Biochemist: The target is a SWIM-type domain-containing protein from Sistotremastrum, possibly a single domain of it: MEPAVYQLLNTALATHPGKELDDEHVQTLRAFVSDNVLLAAFDIVDKSFVNKLNLPGGRSMFEVQGATSAYIVTLGIESLSPCPASCTCPSFIHSTLSTGPTVMCKHILAVLIAQSMSRLTEKGLDLDELCALLKDHL

The starting nanobody, numbered sequentially along its chain, is: EVQLQESGGGLVQAGGSLRLSCAASGSISGIYGMGWYRQAPGKQREVVAVIYGRDVPIYVDSVKGRFTISRDNAKNTVYLQMNSLKPEDTAVYYCNVRPAGPGEPDEWGKGTLVTVSS

The two are predicted to dock like this:
Amino acid sequence: MEPAVYQLLNTALATHPGKELDDEHVQTLRAFVSDNVLLAAFDIVDKSFVNKLNLPGGRSMFEVQGATSAYIVTLGIESLSPCPASCTCPSFIHSTLSTGPTVMCKHILAVLIAQSMSRLTEKGLDLDELCALLKDHL
Amino acid sequence: EVQLQESGGGLVQAGGSLRLSCAASGSISGIYGMGWYRQAPGKQREVVAVIYGRDVPIYVDSVKGRFTISRDNAKNTVYLQMNSLKPEDTAVYYCNVRPAGPGEPDEWGKGTLVTVSS
């Protein structure tokens, strides 16, 4: 995914914070992602599968429940990162290793939508919990 | 709480048309999506079409150009016009609403059977 596309999506979703998406939000998403990816992302949000994990030091990660396992999404600081977002799912990893530009996967999109709709569950992690989480995903 | 009732299913020959209706009753404020899913025998329930926001219809690729989803806000009813039906469209069709509030579950209808004969 081009960094400019990520920034445009993030900015567009931030202009209408709240519990409901209006027609402008949905049409903006459709300009950047396929309808199939959008339908899959909404399904993740509808099932409340997106958890925000508050880390020591003030940073956050996101846990997205999948069918067989959970995936970790990270939203980066654009000025310090060549990749503004990442996901541990096979689709994102394969695209990143094979093609170069980061692909907007359904998990990253679900995180962005859930933030805009205030449909995140938040959880603080201590260092022991963070280490356990990273061990399961590395 | 929303109560959903589907109607309009039945037997139709390939190439034919059906129109499904889903009447919603009860409190429907705070809904960000209304739509249709289907479940063929031995398969998982899959999305067919959903109206997001006020009037943004989104379709799965297999039905684009053949199916049209619409809603009538005065009657609290969502419709699925199904044209050029194929035997692979045979399924139980379910109406669904997506509440905007956190922690609220999806509401589902009981389903209406659509059978498309060759």

Structural biologist: All structures and binding effects here are predicted from computer models, not measured.

Biochemist: How does R54→L, in the binder's CDR2, compare with the starting design?

Structural biologist: It probably binds far worse. R54 hydrogen-bonds to the target's D23 through its backbone, and the mutant has no reliable pose. Leucine keeps that backbone, so the contact alone doesn't explain this; a positive charge may help near acidic D23.

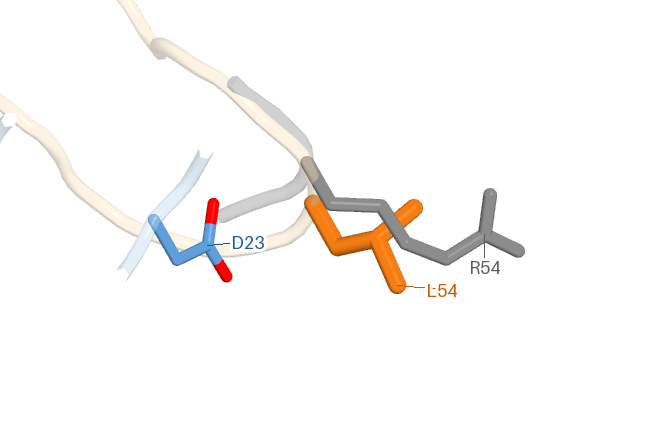
R54→L beside the target's D23, with the old side chain gray, the new one orange and target residues blue. In every panel, a dashed line is a polar contact in that particular model; the text counts only contacts that most of the models share.

Biochemist: Which way does P57→T move binding?

Structural biologist: Sharply downward, the prediction says. This CDR2 proline only grazes the target's R30, yet threonine leaves no dependable pose. Proline's rigid ring may hold the loop in shape.

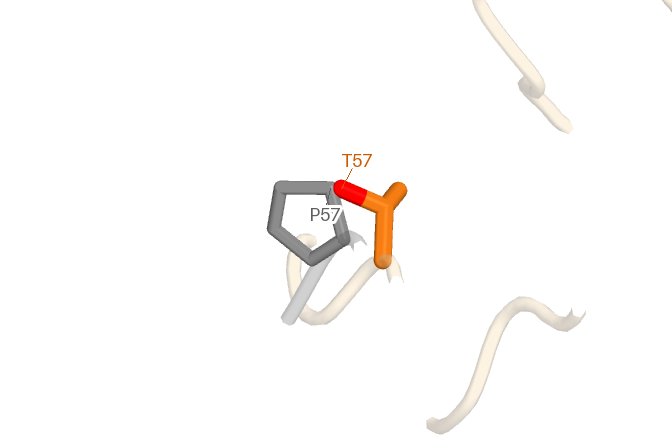
P57→T, with no target residue close enough to be drawn.

Biochemist: Would Y32→K, in CDR1, give a firmer hold?

Structural biologist: No, a looser one is expected. Y32 rests against the target's F42 and M117 and hydrogen-bonds to D46, while the mutant cannot be placed confidently. Lysine could pair with D46, but presumably can't replace the ring's packing.

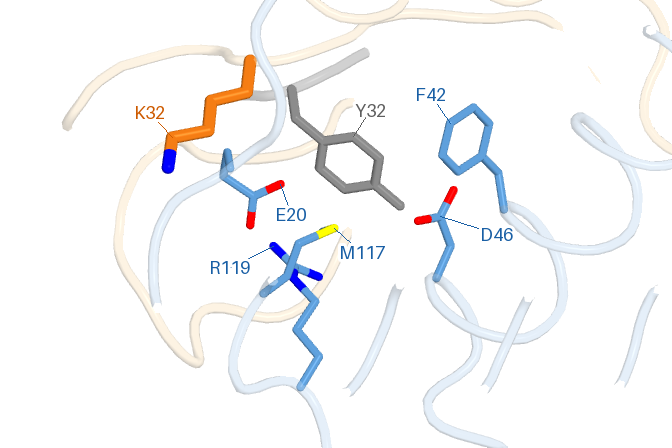
Y32→K with the target's E20, F42, D46, M117 and R119.

Biochemist: What is the expected outcome of D106→S, in CDR3?

Structural biologist: Binding is likely improved. D106 puts a negative charge near the target's D46, whereas neutral serine just brushes it, so the gain plausibly comes from relieving repulsion. This mutant becomes the current lead, and S106 carries forward.

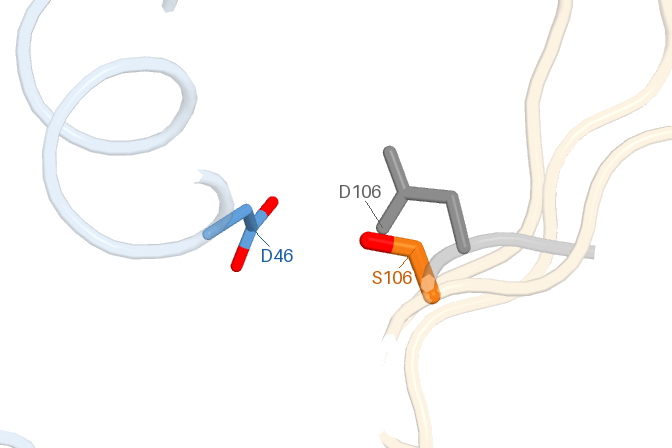
D106→S beside the target's D46.

Biochemist: How does V56→H fare against the current lead?

Structural biologist: It probably falls far behind. In CDR2, V56 nestles against D23, V26 and Q27 on a target helix. Histidine gives no credible pose, perhaps because its wider, polar ring fits that spot poorly.

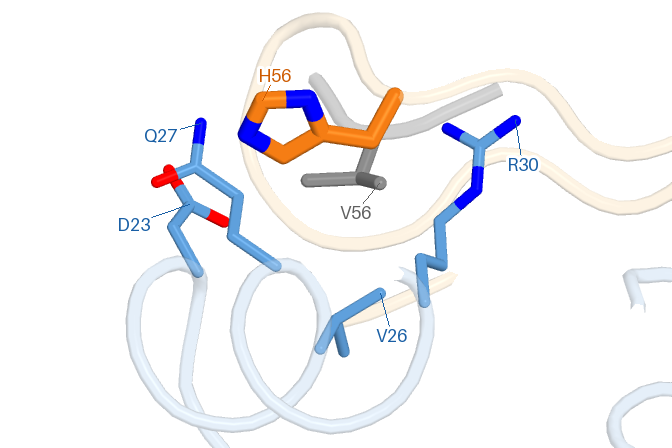
V56→H with the target's D23, V26, Q27 and R30.

Biochemist: In which direction does I58→T take binding?

Structural biologist: Steeply down, by prediction. I58, in CDR2, lies against the target's R30, D35, L38 and L39; threonine retains only D35 and L39. The binder's P57 gains a backbone hydrogen bond to R30, but its D55 loses one to D23. The smaller, polar side chain seems to underfill this partly hydrophobic patch.

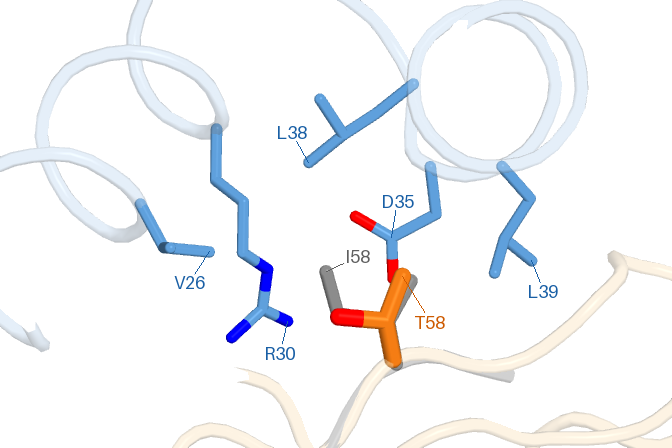
I58→T with the target's V26, R30, D35, L38 and L39.

Biochemist: Would the binder grip harder with V56→I?

Structural biologist: No, about as firmly as before in the model. Isoleucine meets the same target residues, D23, V26 and Q27, although the binder's D55 now sits near like-charged D23. A branched hydrophobic side chain appears to suit either way. The current lead keeps valine.

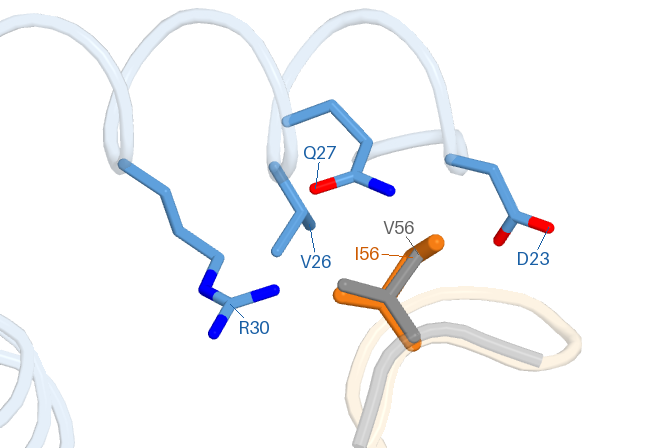
V56→I with the target's D23, V26, Q27 and R30.

Biochemist: What should we expect from G53→R?

Structural biologist: Binding is likely much impaired. This CDR2 glycine lightly touches the target's L21 and D23, and arginine yields no trustworthy pose. Its charge would complement D23, but there may be no room, or the loop may need glycine's flexibility.

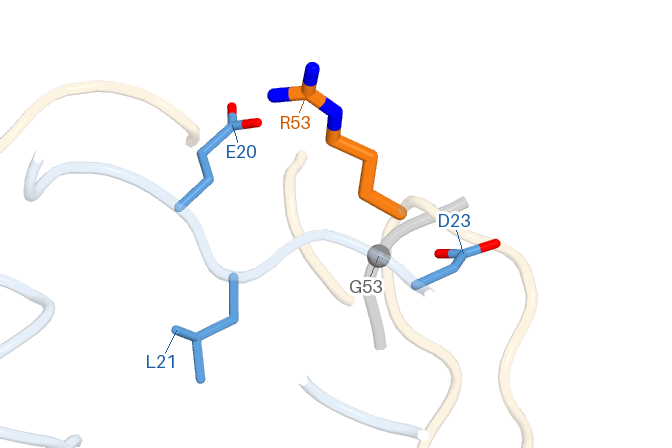
G53→R laid onto the earlier design's pose, with the target's E20, L21 and D23.

Biochemist: How does D55→E measure up?

Structural biologist: It probably matches the current lead, which stays. Either acid hydrogen-bonds to the target's D23 through the CDR2 backbone, so side-chain length seems unimportant. The binder's framework D61 loses contact with the target's N36 at no evident cost.

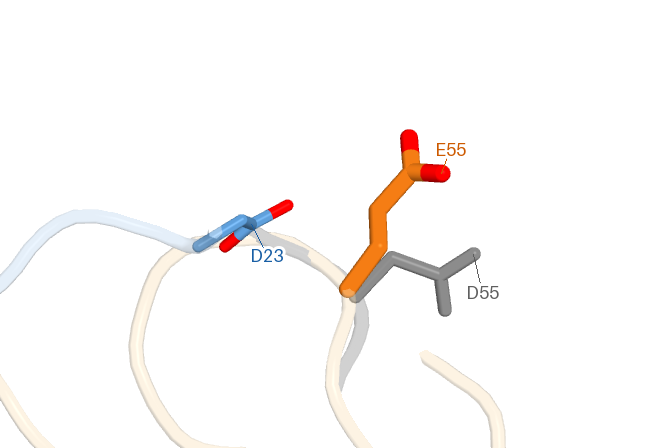
D55→E beside the target's D23.

Biochemist: Does G53→D shift binding up or down?

Structural biologist: Far down, according to the model. Aspartate presses against the target's D22 and D23 and hydrogen-bonds to D23's backbone, but both it and the binder's D55 now face D23's negative charge. The binder's Y52 leaves V26, and I58 trades R30 for V26. Since both charges fare badly at position 53, I suspect space or loop shape matters beyond repulsion.

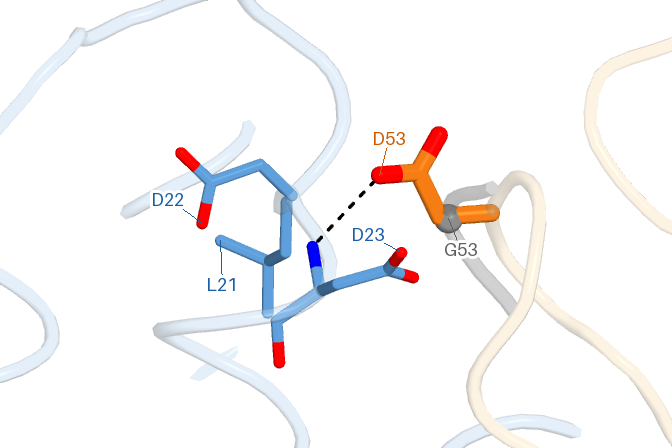
G53→D with the target's L21, D22 and D23.

Biochemist: Would Y52→V, in CDR2, tighten the hold?

Structural biologist: No, it is predicted to loosen. Valine still reaches the target's V26 and F42, but neighboring contacts shift: the binder's V56 loses Q27, I58 loses L38, and D61 loses its backbone hydrogen bond to N36. Its I31 gains M117, while D55 approaches like-charged D23. Tyrosine's bulk may seat the whole loop.

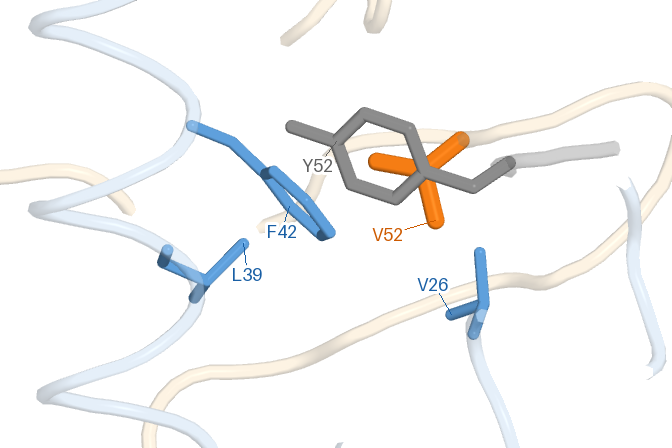
Y52→V with the target's V26, L39 and F42.

Biochemist: What is the forecast for R54→K?

Structural biologist: Likely comparable to the current lead, so arginine stays. Lysine preserves the backbone hydrogen bond to the target's D23. Taken with the leucine mutant, that suggests a long, positively charged side chain matters here.

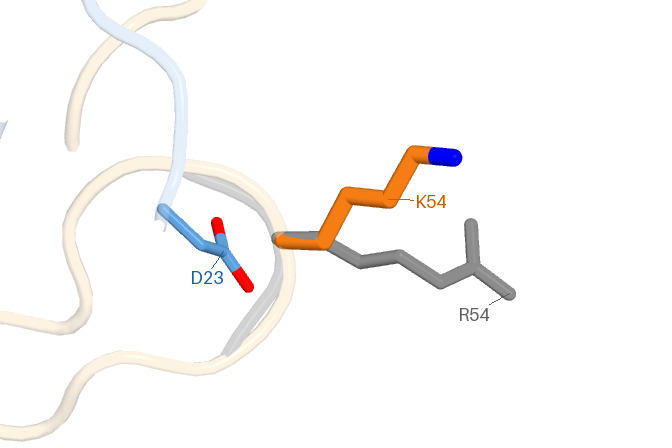
R54→K beside the target's D23.

Biochemist: How does P102→Q, in CDR3, compare?

Structural biologist: It probably performs about equally, and isn't kept. Proline leans on the target's K19; glutamine instead meets S118 and hydrogen-bonds to the backbone of L120. The exchange seems to balance out.

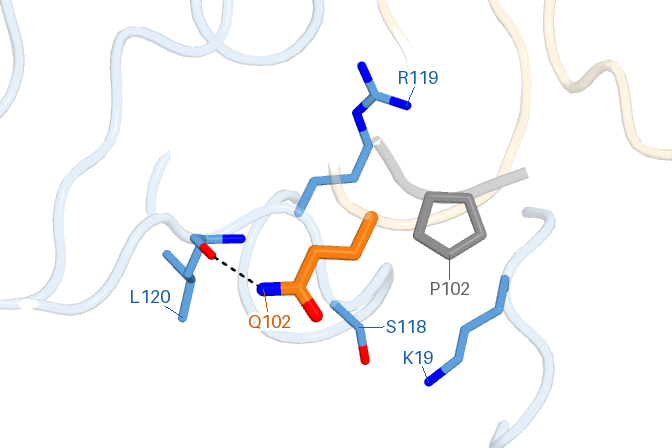
P102→Q with the target's K19, S118, R119 and L120.

Biochemist: Which way does binding go with A100→Y?

Structural biologist: Neither way, as modelled. This CDR3 alanine contacts the target's E20, and tyrosine adds K19, M117 and a hydrogen bond to L21's backbone. The contacts don't explain why that brings no gain. Alanine remains.

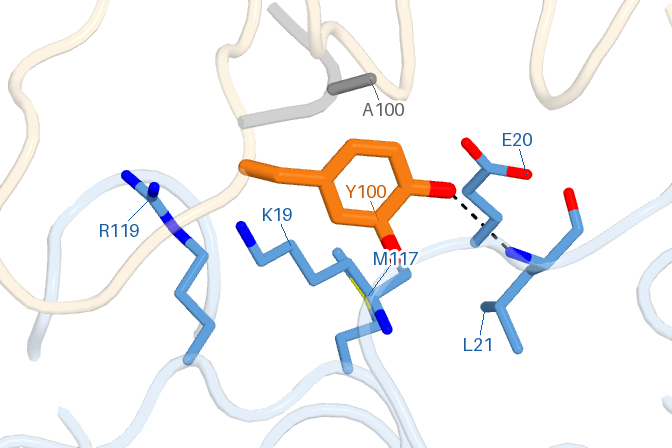
A100→Y with the target's K19, E20, L21, M117 and R119.

Biochemist: Would V56→G hold the target more firmly?

Structural biologist: No, far less firmly, the model suggests, with no convincing pose. Glycine removes the side chain that sits against the target's D23, V26 and Q27, and may slacken the loop. Alongside histidine and isoleucine, this points to a need for compact hydrophobic bulk.

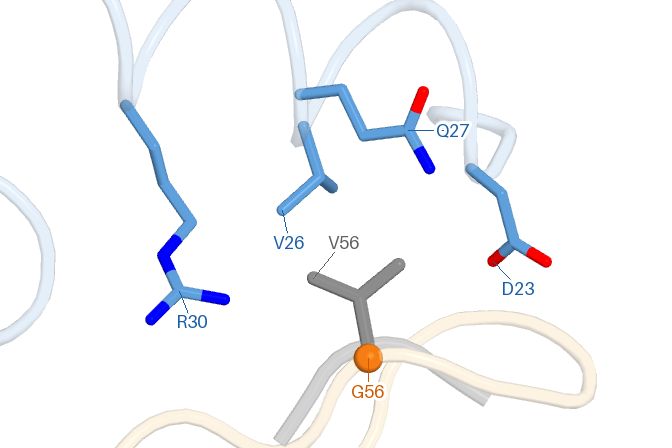
V56→G with the target's D23, V26, Q27 and R30.

Biochemist: What outcome is expected for R98→K, in CDR3?

Structural biologist: Likely an improvement, making this mutant the current lead, with K98 joining S106. Both arginine and lysine lie against the target's D46 and form a salt bridge with it. Elsewhere, the binder's V50 stops packing against L39, and its K64 against D35. Lysine's smaller charged tip might fit better, but the contacts don't account for the gain.

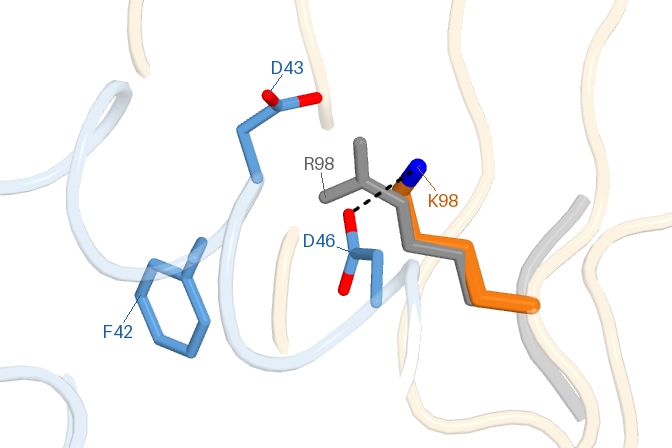
R98→K with the target's F42, D43 and D46.

Biochemist: How does G101→N, in CDR3, stand against the current lead?

Structural biologist: It probably draws level, so glycine stays. G101's backbone hydrogen-bonds to the target's R119, whereas asparagine only skims K19 and R119. The binder's E104 also loses its backbone bond to R119, but A100 gains one and contacts K19, which may compensate.

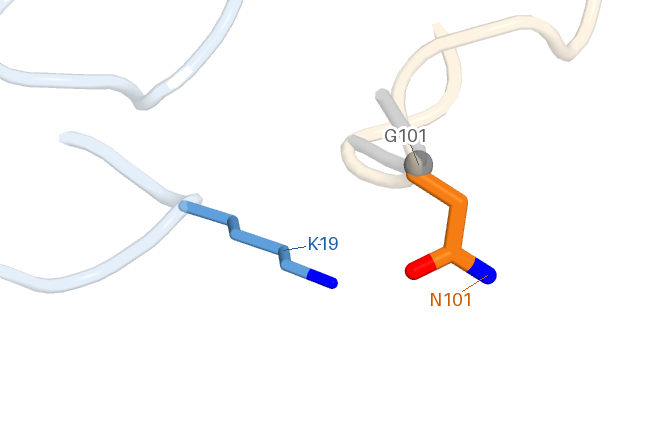
G101→N beside the target's K19.

Biochemist: Which design is best overall?

Structural biologist: The one combining D106→S and R98→K. It is predicted to bind far better than the start, with moderate confidence in its interface: EVQLQESGGGLVQAGGSLRLSCAASGSISGIYGMGWYRQAPGKQREVVAVIYGRDVPIYVDSVKGRFTISRDNAKNTVYLQMNSLKPEDTAVYYCNVKPAGPGEPSEWGKGTLVTVSS

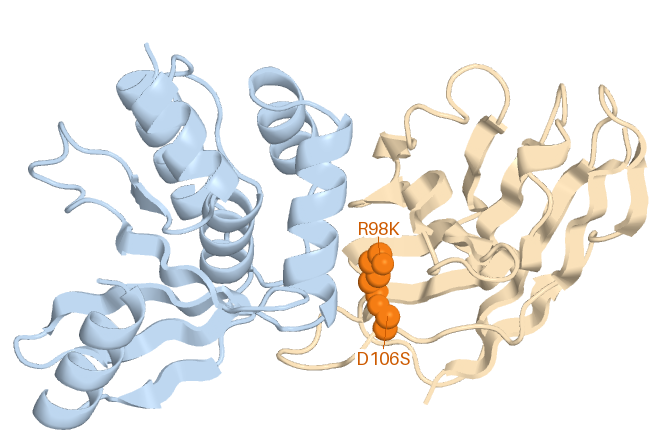
The final complex, with the target pale blue, the binder pale orange and the changed side chains, K98 and S106, as orange spheres.

Biochemist: So what does this target want from a binder?

Structural biologist: The predictions favor a closely fitted CDR2 against the target's helices. That means a large aromatic at binder position 52 against V26 and F42, valine or isoleucine at 56 against D23, V26 and Q27, and isoleucine at 58 reaching L38 and L39. They also favor keeping G53, P57 and a positive side chain at 54, though these make few direct contacts.

Around the target's D46, they favor tyrosine at binder position 32, lysine for the salt bridge at 98, and neutral serine at 106. The CDR3 tip, which bonds to the target's R119 through its backbone, tolerates the edits tried at 100 to 102 without benefiting. The binder's framework adds V47 against L39, D61 against N36 and K64 against D35, all untested by edits.

They argue against placing an acid near D46, crowding position 53, shrinking the side chains at 52, 56 or 58, and putting histidine at 56 or lysine at 32.